# Interface mutations in an antibody Fv against UPF0235 protein CL676_08670

The target is the bacterial UPF0235 protein CL676_08670.

Target sequence (residues written without a prefix): MKKVKVQVKPNSKHESVELGPSGEYLVRVNAPPVEGKANERVQALLAKHFGVAKSRVRLKTGGKSKLKIFEIDLE

Starting Fv (heavy chain H: and light chain L:, each numbered sequentially): VH: QVQLVQSGAEVKKPGSSVKVSCKASGGIFNDGPLSWVRQAPGQGLEWMGGIILIFGKANYAQKFQGRVTITADESTSTAYMELSSLRSEDTAVYYCARLGSPGSGASGIWGQGTMVTVSS VL: DIQMTQSPSTLSASVGDRVTITCRASRDIDDWLAWYQQKPGKAPKLLIYLAKYLASGVPSRFSGSGSGTEFTLTISSLQPDDFATYYCQQSYDAKSLTFGGGTKVEIK

This is the structural model for those sequences.
């Protein structure tokens, strides 16, 4: 199990996963900031970025910060 | 800027093995997966397999299952592809590449290629 | 494995032409498709990712479209630098990537 810190940019015209200089990911999604829609697309992009199944990328609810934490598993 | 630098060209006899290295520099080694792709002279691109670097887990194309081994050494930021029981039809340029990731910074980065010639 | 079928295999065109290359997947791959350009003796270069987004440094005359099973790469006005072979590649199945057979764009 690996954990990654993610800043989500919803309503982006350009979708991407980029690792920032501080070790945090910036994930841009073309989805509204409505919970569920943006989160689902972030999970899909991170899964492809790391080469795992989408179901293995889960949002951890451990932060009130602007950074979200996702857990990534192999299986 | 992440760069992938591969080991030099090799000439091999049929039945032997080849091990090609791919060293990453200028970025984080585990940021995304790494694939091996080959191209025989005048032919298209053929994915051989890849490695999920954050877990060290390799996946192989069915055609190469049993003949290819993909490994990585995080301490040296180097991945390896070993192809065994070489035949003349394995003569090709072998590439390492970061494929499949969304975004320009972690995808579409290719090594320079390694020519492997298999001849008697 | 997901089969990727490109058409045409070879295309003859003149500078300034609008060129369209198609790629068909054997199953629904959503938008998990990339396009690459390759010139002789060189490694492939990423042009398009997620079916439609231009990679960094790629000229705006290139565009991609499609989702599901049908995808296109378009060059709006062919330039001399664009004579090359183009490949599509799916990453829907992260454990078994596949390439199309390629489309060679030649000068007419």
């Amino acid at each position: 199990m690996k954990k990654v810190k993610v800043q989500v940019k919803p309503n982006s015209k350009h979708e991407s996963v980029e690792l920032g200089p501080s070790g945090e990911y910036l994930v841009r999604v073309n989805a509204p900031p409505v919970e569920g829609k943006a989160n689902e697309r972030v999970q899909a992009l991170l899964a492809k970025h790391f080469g795992v199944a989408k179901s293995r990328v889960r949002l951890k609810t451990g932060g009130k910060s602007k950074l979200k934490i996702f857990e990534i598993d192999l299986e | 800027q992440v760069q992938l630098v591969q080991s030099g060209a090799e000439v091999k006899k049929p039945g032997s093995s080849v091990k090609v290295s791919c060293k990453a520099s200028g970025g984080i080694f585990n940021d995304g997966p790494l694939s091996w792709v080959r191209q025989a002279p005048g032919q298209g691109l053929e994915w051989m397999g890849g490695i999920i670097l954050i877990f060290g887990k390799a996946n192989y194309a069915q055609k190469f299952q049993g003949r290819v081994t993909i490994t990585a050494d995080e301490s040296t930021s180097t991945a390896y592809m070993e192809l065994s029981s070489l035949r003349s039809e394995d003569t090709a340029v072998y590439y390492c590449a970061r494929l499949g990731s969304p975004g320009s910074g972690a995808s579409g980065i290719w090594g320079q290629g390694t020519m492997v010639t298999v001849s008697s | 494995d997901i089969q990727m079928t490109q058409s045409p295999s070879t295309l003859s065109a003149s500078v300034g032409d609008r060129v369209t290359i198609t790629c068909r997947a054997s199953r629904d791959i959503d938008d998990w498709l990339a396009w690459y350009q390759q010139k002789p003796g060189k490694a492939p270069k990423l042009l398009i990712y997620l079916a439609k987004y231009l990679a960094s440094g790629v000229p705006s005359r290139f565009s991609g479209s499609g989702s599901g099973t049908e995808f296109t790469l378009t060059i709006s006005s062919l330039q001399p630098d664009d004579f090359a072979t183009y490949y599509c590649q799916q990453s829907y199945d992260a454990k078994s990537l596949t390439f199309g057979g390629g489309t060679k764009v030649e000068i007419k």

All structures and effects of mutation described here are inferred from computational prediction, not measured.

## Design 1: H:G32T/L:Y53R

The H:G32T/L:Y53R variant looks like a much worse predicted binder than the starting Fv, which serves as the first reference. In that Fv, H:G32 in CDR-H1 grazes H49, and L:Y53 in CDR-L2 lies against the target loop residues H14 and E15. The variant cannot be placed reliably on the target, so contacts do not explain the decline. Neither mutation is kept.

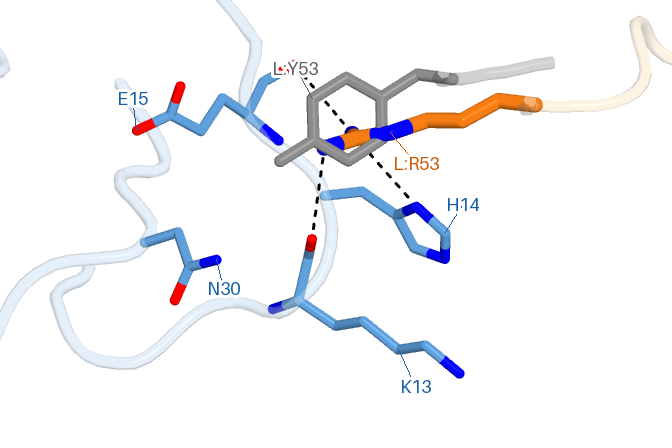
L:Y53R near K13, H14, E15 and N30, with the old side chain gray, the new one orange and target residues blue. Dashes in these pictures mark polar contacts in a single prediction; some don't hold up in repeat predictions, and the text doesn't count them.

## Design 2: H:G32Q/H:P102V

With H:G32Q/H:P102V in place, the Fv is predicted to bind better. Glutamine supplies a side chain that rests against H49 on the target helix. In CDR-H3, valine loses proline's contact with K48 but keeps those with V17, L45 and H49, along with the backbone hydrogen bond to the strand residue V17. Elsewhere, H:P33 gains G51 and H:I54 gains L74, while H:D31 leaves L19 and H:F55 leaves K2 and I72. Fuller coverage of H49 and valine's preference for an extended backbone may both contribute. This design becomes the reference.

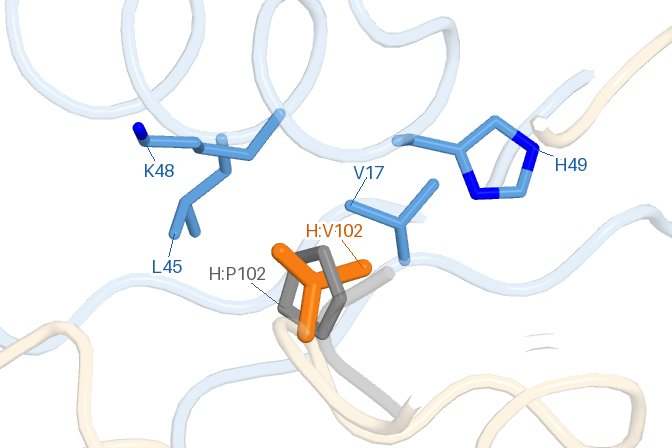
H:P102V with V17, L45, K48 and H49.

## Design 3: H:Q32G/H:V102I

The prediction for H:Q32G/H:V102I is impaired binding. Glycine gives up most of the contact with H49. Isoleucine still meets V17 and H49, but loses L45 and the backbone bond to V17, perhaps because its extra carbon displaces the loop. The peripheral contact shifts of design 2 also reverse. The reference is unchanged.

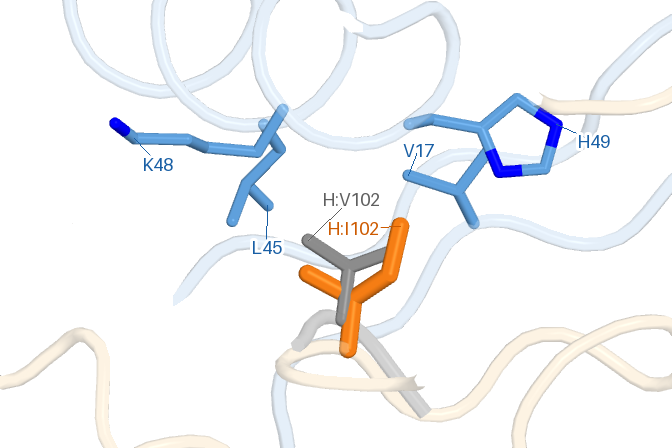
H:V102I with V17, L45, K48 and H49.

## Design 4: H:D31Y/L:Y53Q

The H:D31Y/L:Y53Q variant shows far poorer computed binding. H:D31 in CDR-H1 hydrogen-bonds to Y25 and touches H49, whereas the bulkier tyrosine lies against L19. L:Q53 bonds to the E15 backbone but no longer covers H14. The G51 contact passes from H:P33 to L:A94, and H:V102 loses its backbone bond to V17. The new hydrogen bond apparently does not offset these losses, and the pair is dropped.

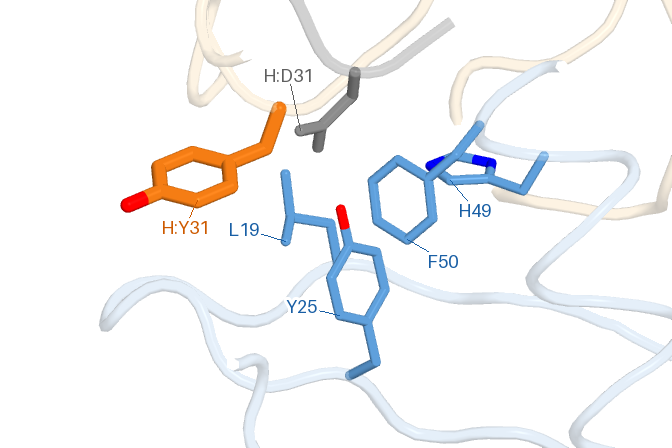
H:D31Y with L19, Y25, H49 and F50.

## Design 5: H:I28D/H:P33G

Relative to the reference, H:I28D/H:P33G is expected to bind much worse. Both CDR-H1 residues make nonpolar contacts in the reference, H:I28 with L19 and H:P33 with F50 and G51. No dependable pose emerges for the variant. Placing a charge beside a leucine and freeing a backbone once restrained by proline are both plausible costs. The reference stands.

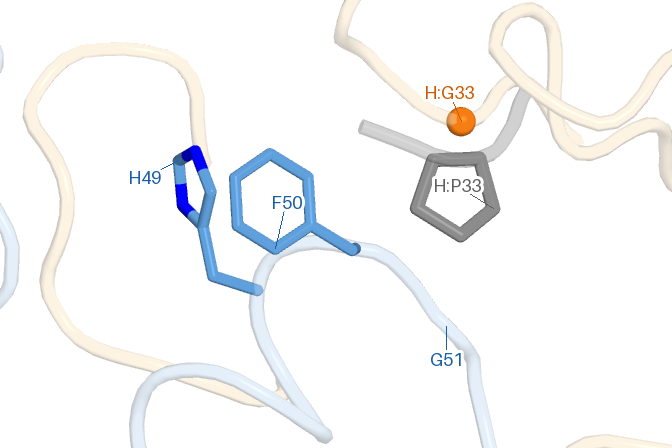
H:P33G near H49, F50 and G51, with the variant overlaid on the earlier pose.

## Design 6: H:D31F/L:D93E

H:D31F/L:D93E gives a far poorer predicted binder than the reference. Phenylalanine cannot reproduce the aspartate's hydrogen bond to Y25 and meets K2 and F50 instead. Either acid at L:93 in CDR-L3 only brushes K48. As in design 4, a ring at H:31 coincides with loss of the backbone bond between H:V102 and V17, which suggests that the heavy-chain mutation is the more disruptive. Both are discarded.

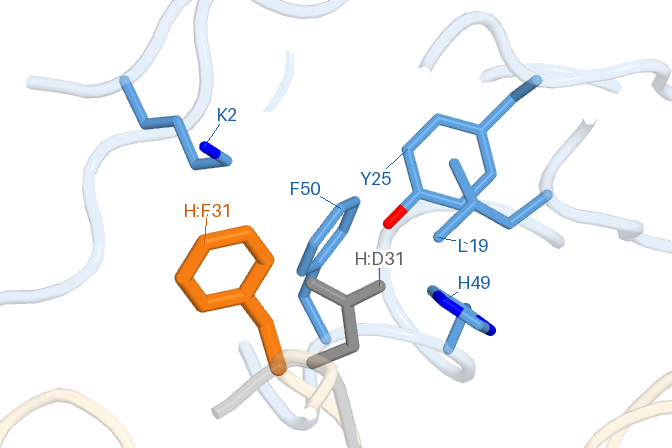
H:D31F with K2, L19, Y25, H49 and F50.

## Design 7: H:I52N/L:Y49E

As modelled, H:I52N/L:Y49E looks like a much worse binder than the reference. H:I52 in CDR-H2 originally sits against G51, and the framework residue L:Y49 hydrogen-bonds to the E15 backbone. The variant's placement is uncertain, but asparagine offers less nonpolar surface, and glutamate could be repelled by E15. Neither is carried forward.

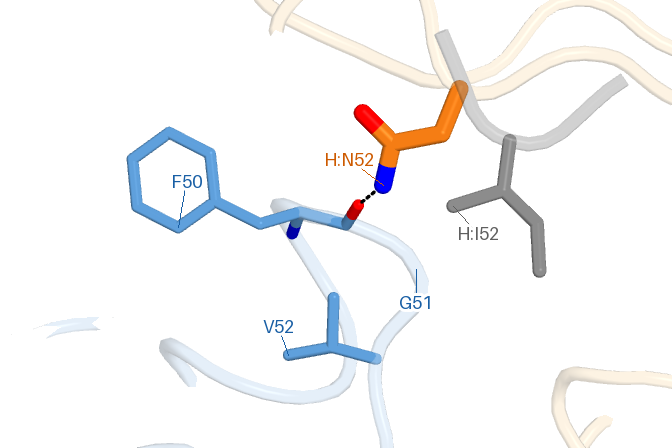
H:I52N with F50, G51 and V52.

## Design 8: H:V102L/L:Y53F

With H:V102L/L:Y53F in place, predicted binding is far weaker. Leucine retains contact with V17, L45 and H49 but lacks the backbone bond to V17. Phenylalanine covers H14 and E15 as tyrosine does. The missing backbone bond is a plausible cause, although a cost from removing the tyrosine hydroxyl cannot be excluded. The reference is retained.

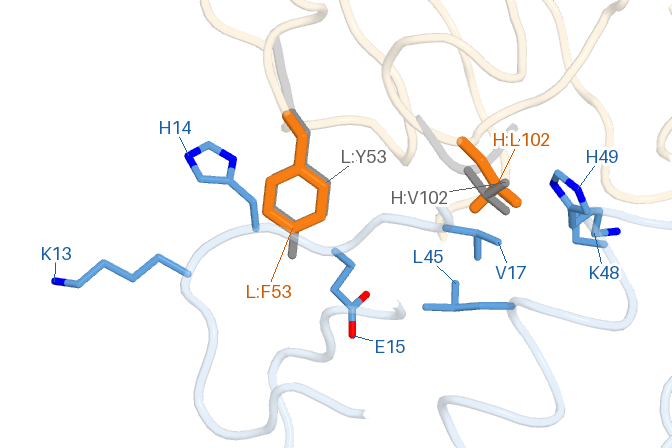
H:V102L/L:Y53F with H14, E15, V17, L45 and H49.

## Design 9: H:F55Y/L:Y53R

Modelling of H:F55Y/L:Y53R indicates strongly impaired binding. In CDR-H2, tyrosine keeps phenylalanine's contacts with R56 and L74 and adds a hydrogen bond to R56. L:R53 bonds to the K13 backbone but abandons H14 and E15, while H:S104 gains a bond to E18. These polar contacts compete with water and may be worth less than the lost ring packing at L:53. The pair is not kept.

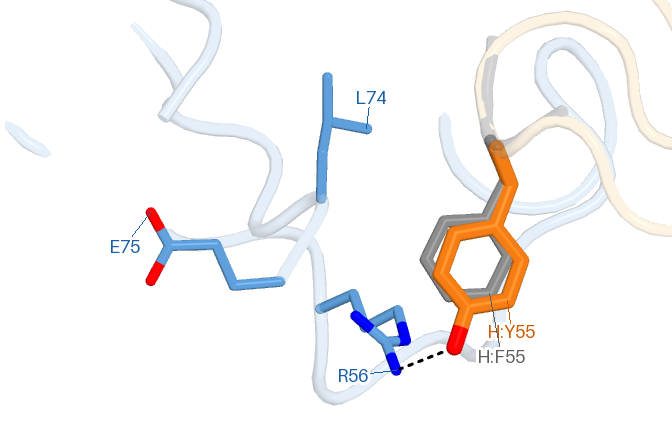
H:F55Y with R56, L74 and E75.

## Design 10: H:F55K/L:A94V

The H:F55K/L:A94V variant shows better predicted binding. Lysine lies against V52, replacing phenylalanine's contacts with R56 and L74. In CDR-L3, alanine scarcely reaches G51, whereas valine contacts both G51 and K48. Together they may fit more closely around the end of the target helix and the following loop, though their contributions are not separated. This design becomes the reference.

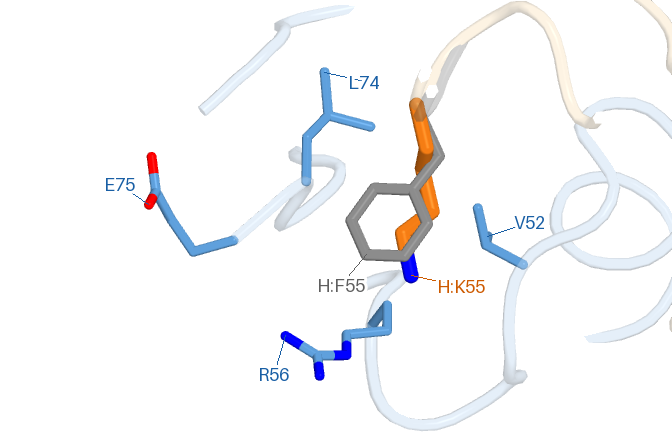
H:F55K with V52, R56, L74 and E75.

## Design 11: H:P33A/H:V102I

Relative to the new reference, H:P33A/H:V102I is predicted to bind much worse. No reliable complex is obtained. Alanine removes the proline ring that rests on F50 and G51, and isoleucine enlarges the residue fitted against V17, L45 and H49. The backbone bond to V17 may suffer as in design 3. Both mutations are dropped.

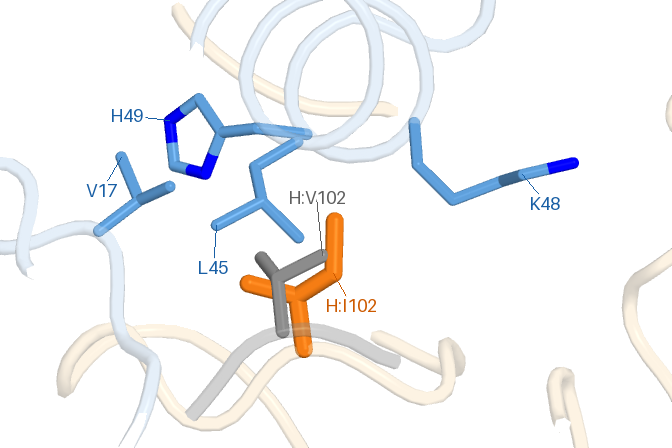
H:V102I near V17, L45, K48 and H49, with the variant overlaid on the earlier pose.

## Design 12: H:P33F/H:S101W

H:P33F/H:S101W is expected to be a far poorer binder than the reference. Large rings replace the compact proline on F50 and G51 and a CDR-H3 serine that only skims K48. Crowding against the helix is possible, but the pose is too uncertain to show it. The reference is unchanged.

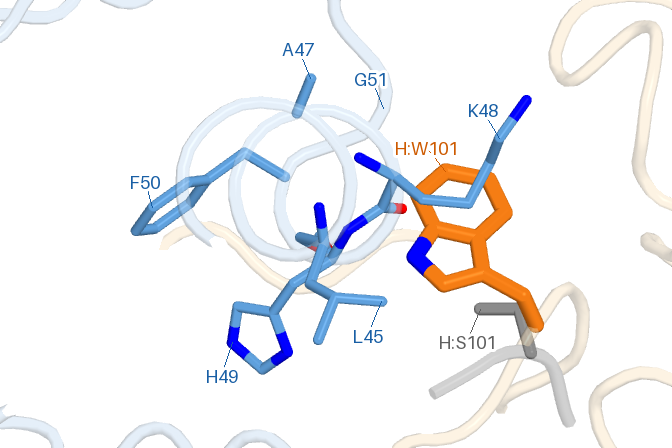
H:S101W near L45, K48, H49 and F50, with the variant overlaid on the earlier pose.

## Design 13: H:V102Y/H:S104H

The H:V102Y/H:S104H variant looks like a much worse binder in the prediction. Tyrosine keeps valine's packing partners, adds K48 and hydrogen-bonds to the backbones of L45 and H49, yet loses the backbone bond to V17. H:104 in CDR-H3 stays peripheral as serine or histidine. Extra side-chain contacts appear to be a poor substitute for pairing with the target strand. Neither mutation is kept.

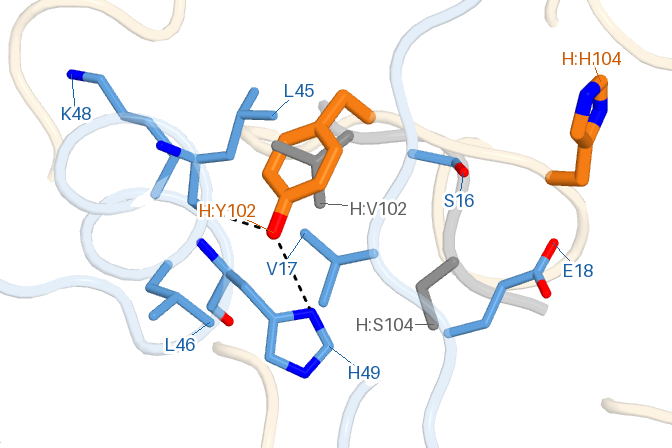
H:V102Y/H:S104H with S16, V17, E18, L45, K48 and H49.

## Design 14: H:P33Y/H:S104H

With H:P33Y/H:S104H in place, the Fv is predicted to bind far worse. Tyrosine retains proline's contact with G51 but loses F50, and H:K55 shifts from V52 to E75. Histidine only grazes E18. Together with designs 5, 11 and 12, this suggests that proline's shape and rigidity suit H:33, although it is never mutated alone. The reference stands.

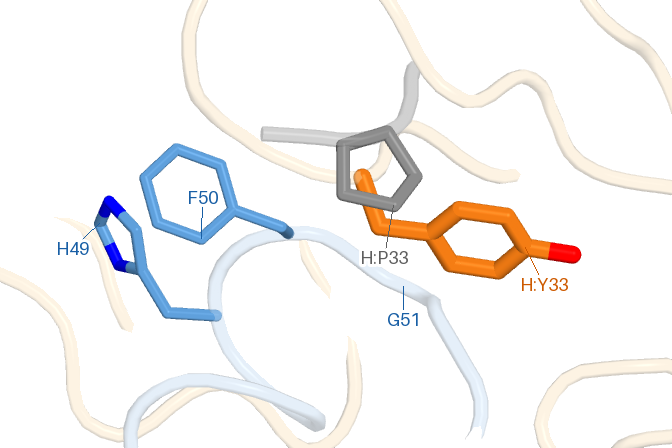
H:P33Y with H49, F50 and G51.

## Design 15: H:Q32G/H:S104P

The computed result for H:Q32G/H:S104P is impaired binding. Removing glutamine again reduces packing against H49, although H:D31 gains contact with L19 and a backbone hydrogen bond to H49. At H:104, serine's marginal contacts with V17, E18 and H49 give way to equally marginal ones with S16 and E18. The parallel with design 3 points to glutamine loss as the likelier cause. The pair is not adopted.

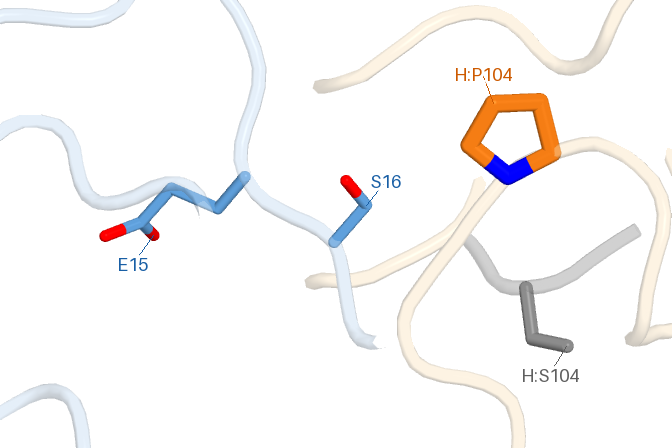
H:S104P near E15 and S16, with the old binder overlaid on the new pose.

## Design 16: H:D31F/H:S101Y

The H:D31F/H:S101Y variant shows poorer modelled binding. Phenylalanine trades the Y25 hydrogen bond for contacts with K2, F50 and L74, while H:Y101 finds no stable partner. H:I54 loses K2 and F50, H:I52 loses G51, and L:V94 gains V52. The ring at H:31 thus seems to compete with CDR-H2 for surface that is already covered. The reference is retained.

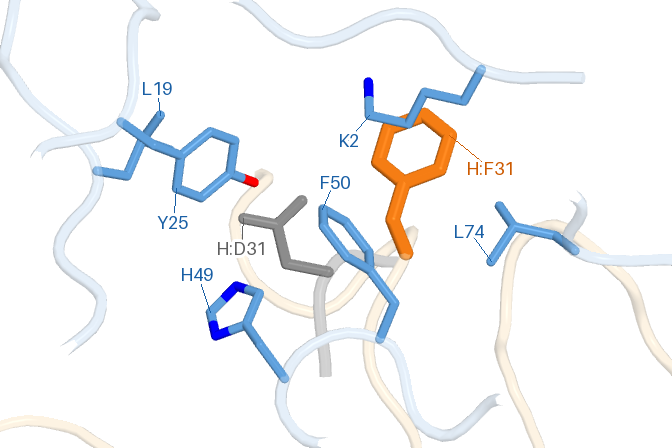
H:D31F with K2, Y25, F50 and L74.

## Design 17: H:I28T/H:S104F

Relative to the reference, H:I28T/H:S104F is expected to bind worse. The smaller, more polar threonine hardly reaches L19, which isoleucine packs against. Phenylalanine only skims S16 and E18, and H:V102 loses H49. Hydrophobic contact appears to be given up at H:28 with little return at H:104. Both mutations are discarded.

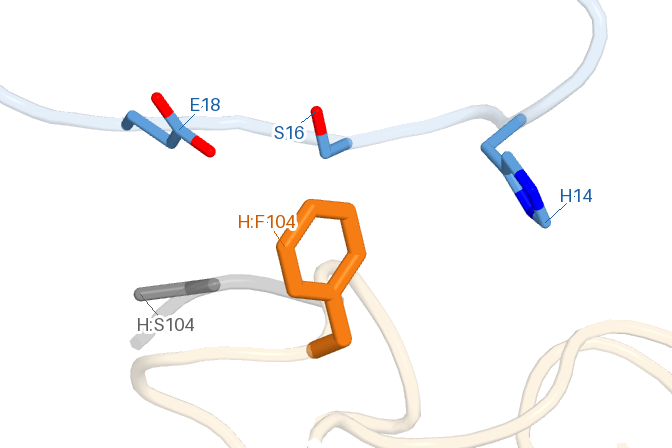
H:S104F near H14, S16 and E18, with the old binder overlaid on the new pose.

## Design 18: H:G100T/H:S104P

H:G100T/H:S104P gives a better predicted binder than the reference. H:G100 in CDR-H3 has no persistent target contact, whereas threonine packs against K48 and hydrogen-bonds to its backbone. Proline remains at the margin near S16 and E18, and H:V102 gains S16 while losing H49. The new K48 contacts offer the most direct explanation, although proline may also help by stiffening the loop. Both mutations are kept.

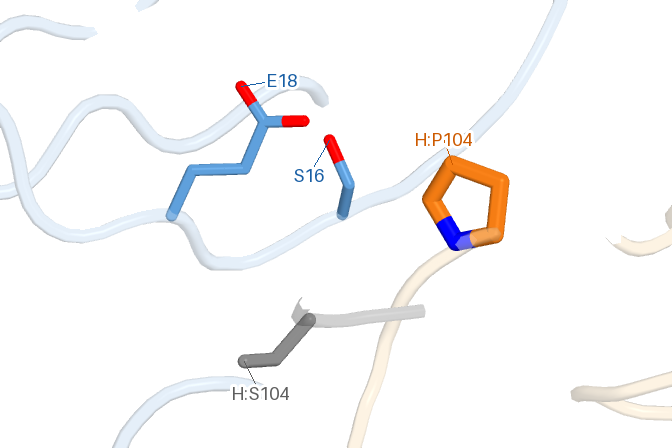
H:S104P near S16 and E18, with the old binder overlaid on the new pose.

## Final design and target preferences

Design 18 is the best overall. It carries H:G32Q/H:F55K/H:G100T/H:P102V/H:S104P/L:A94V, has a confidently modelled interface, and is predicted to bind far better than the starting Fv.

Final sequence: VH: QVQLVQSGAEVKKPGSSVKVSCKASGGIFNDQPLSWVRQAPGQGLEWMGGIILIKGKANYAQKFQGRVTITADESTSTAYMELSSLRSEDTAVYYCARLTSVGPGASGIWGQGTMVTVSS VL: DIQMTQSPSTLSASVGDRVTITCRASRDIDDWLAWYQQKPGKAPKLLIYLAKYLASGVPSRFSGSGSGTEFTLTISSLQPDDFATYYCQQSYDVKSLTFGGGTKVEIK

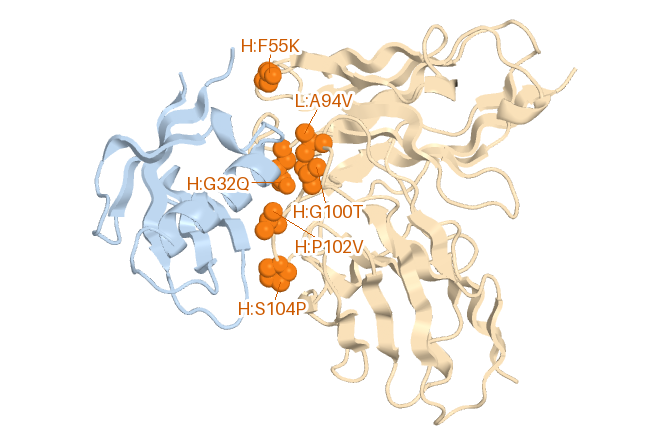
The final complex, with the target pale blue, the binder pale orange and side chains that differ from the start as orange spheres.

Because mutations come in pairs, preferences at single positions remain inferences. The predictions favor a compact residue at H:102, preferably valine, that packs against V17 and L45 while its backbone bonds to V17. They also favor enclosing the helix around K48. H:T100 bonds to the K48 backbone, the backbones of L:S91 and L:Y92 hydrogen-bond to the same residue, L:W32 and L:V94 supply nonpolar packing, and H:Q32 covers neighboring H49.

Around this core, the favored arrangement has proline at H:33 and aliphatic residues at H:52 and H:54 over F50 and G51, with H:K55 against V52. A hydrophobic H:28 meets L19, and aspartate at H:31 bonds to Y25. Tyrosines at L:49 and L:53 hold the loop at H14 and E15, and L:D31 forms a salt bridge with R41 despite lying near the like-charged E15.

The predictions disfavor designs with isoleucine, leucine or tyrosine at H:102, aromatic rings at H:31 or H:101, a return to glycine at H:32, polar residues at H:28 or H:52, or the tested replacements of H:P33, L:Y49 and L:Y53. Added contacts appear most useful when they come from modestly sized side chains that leave the hydrogen bonds to V17 and Y25 intact.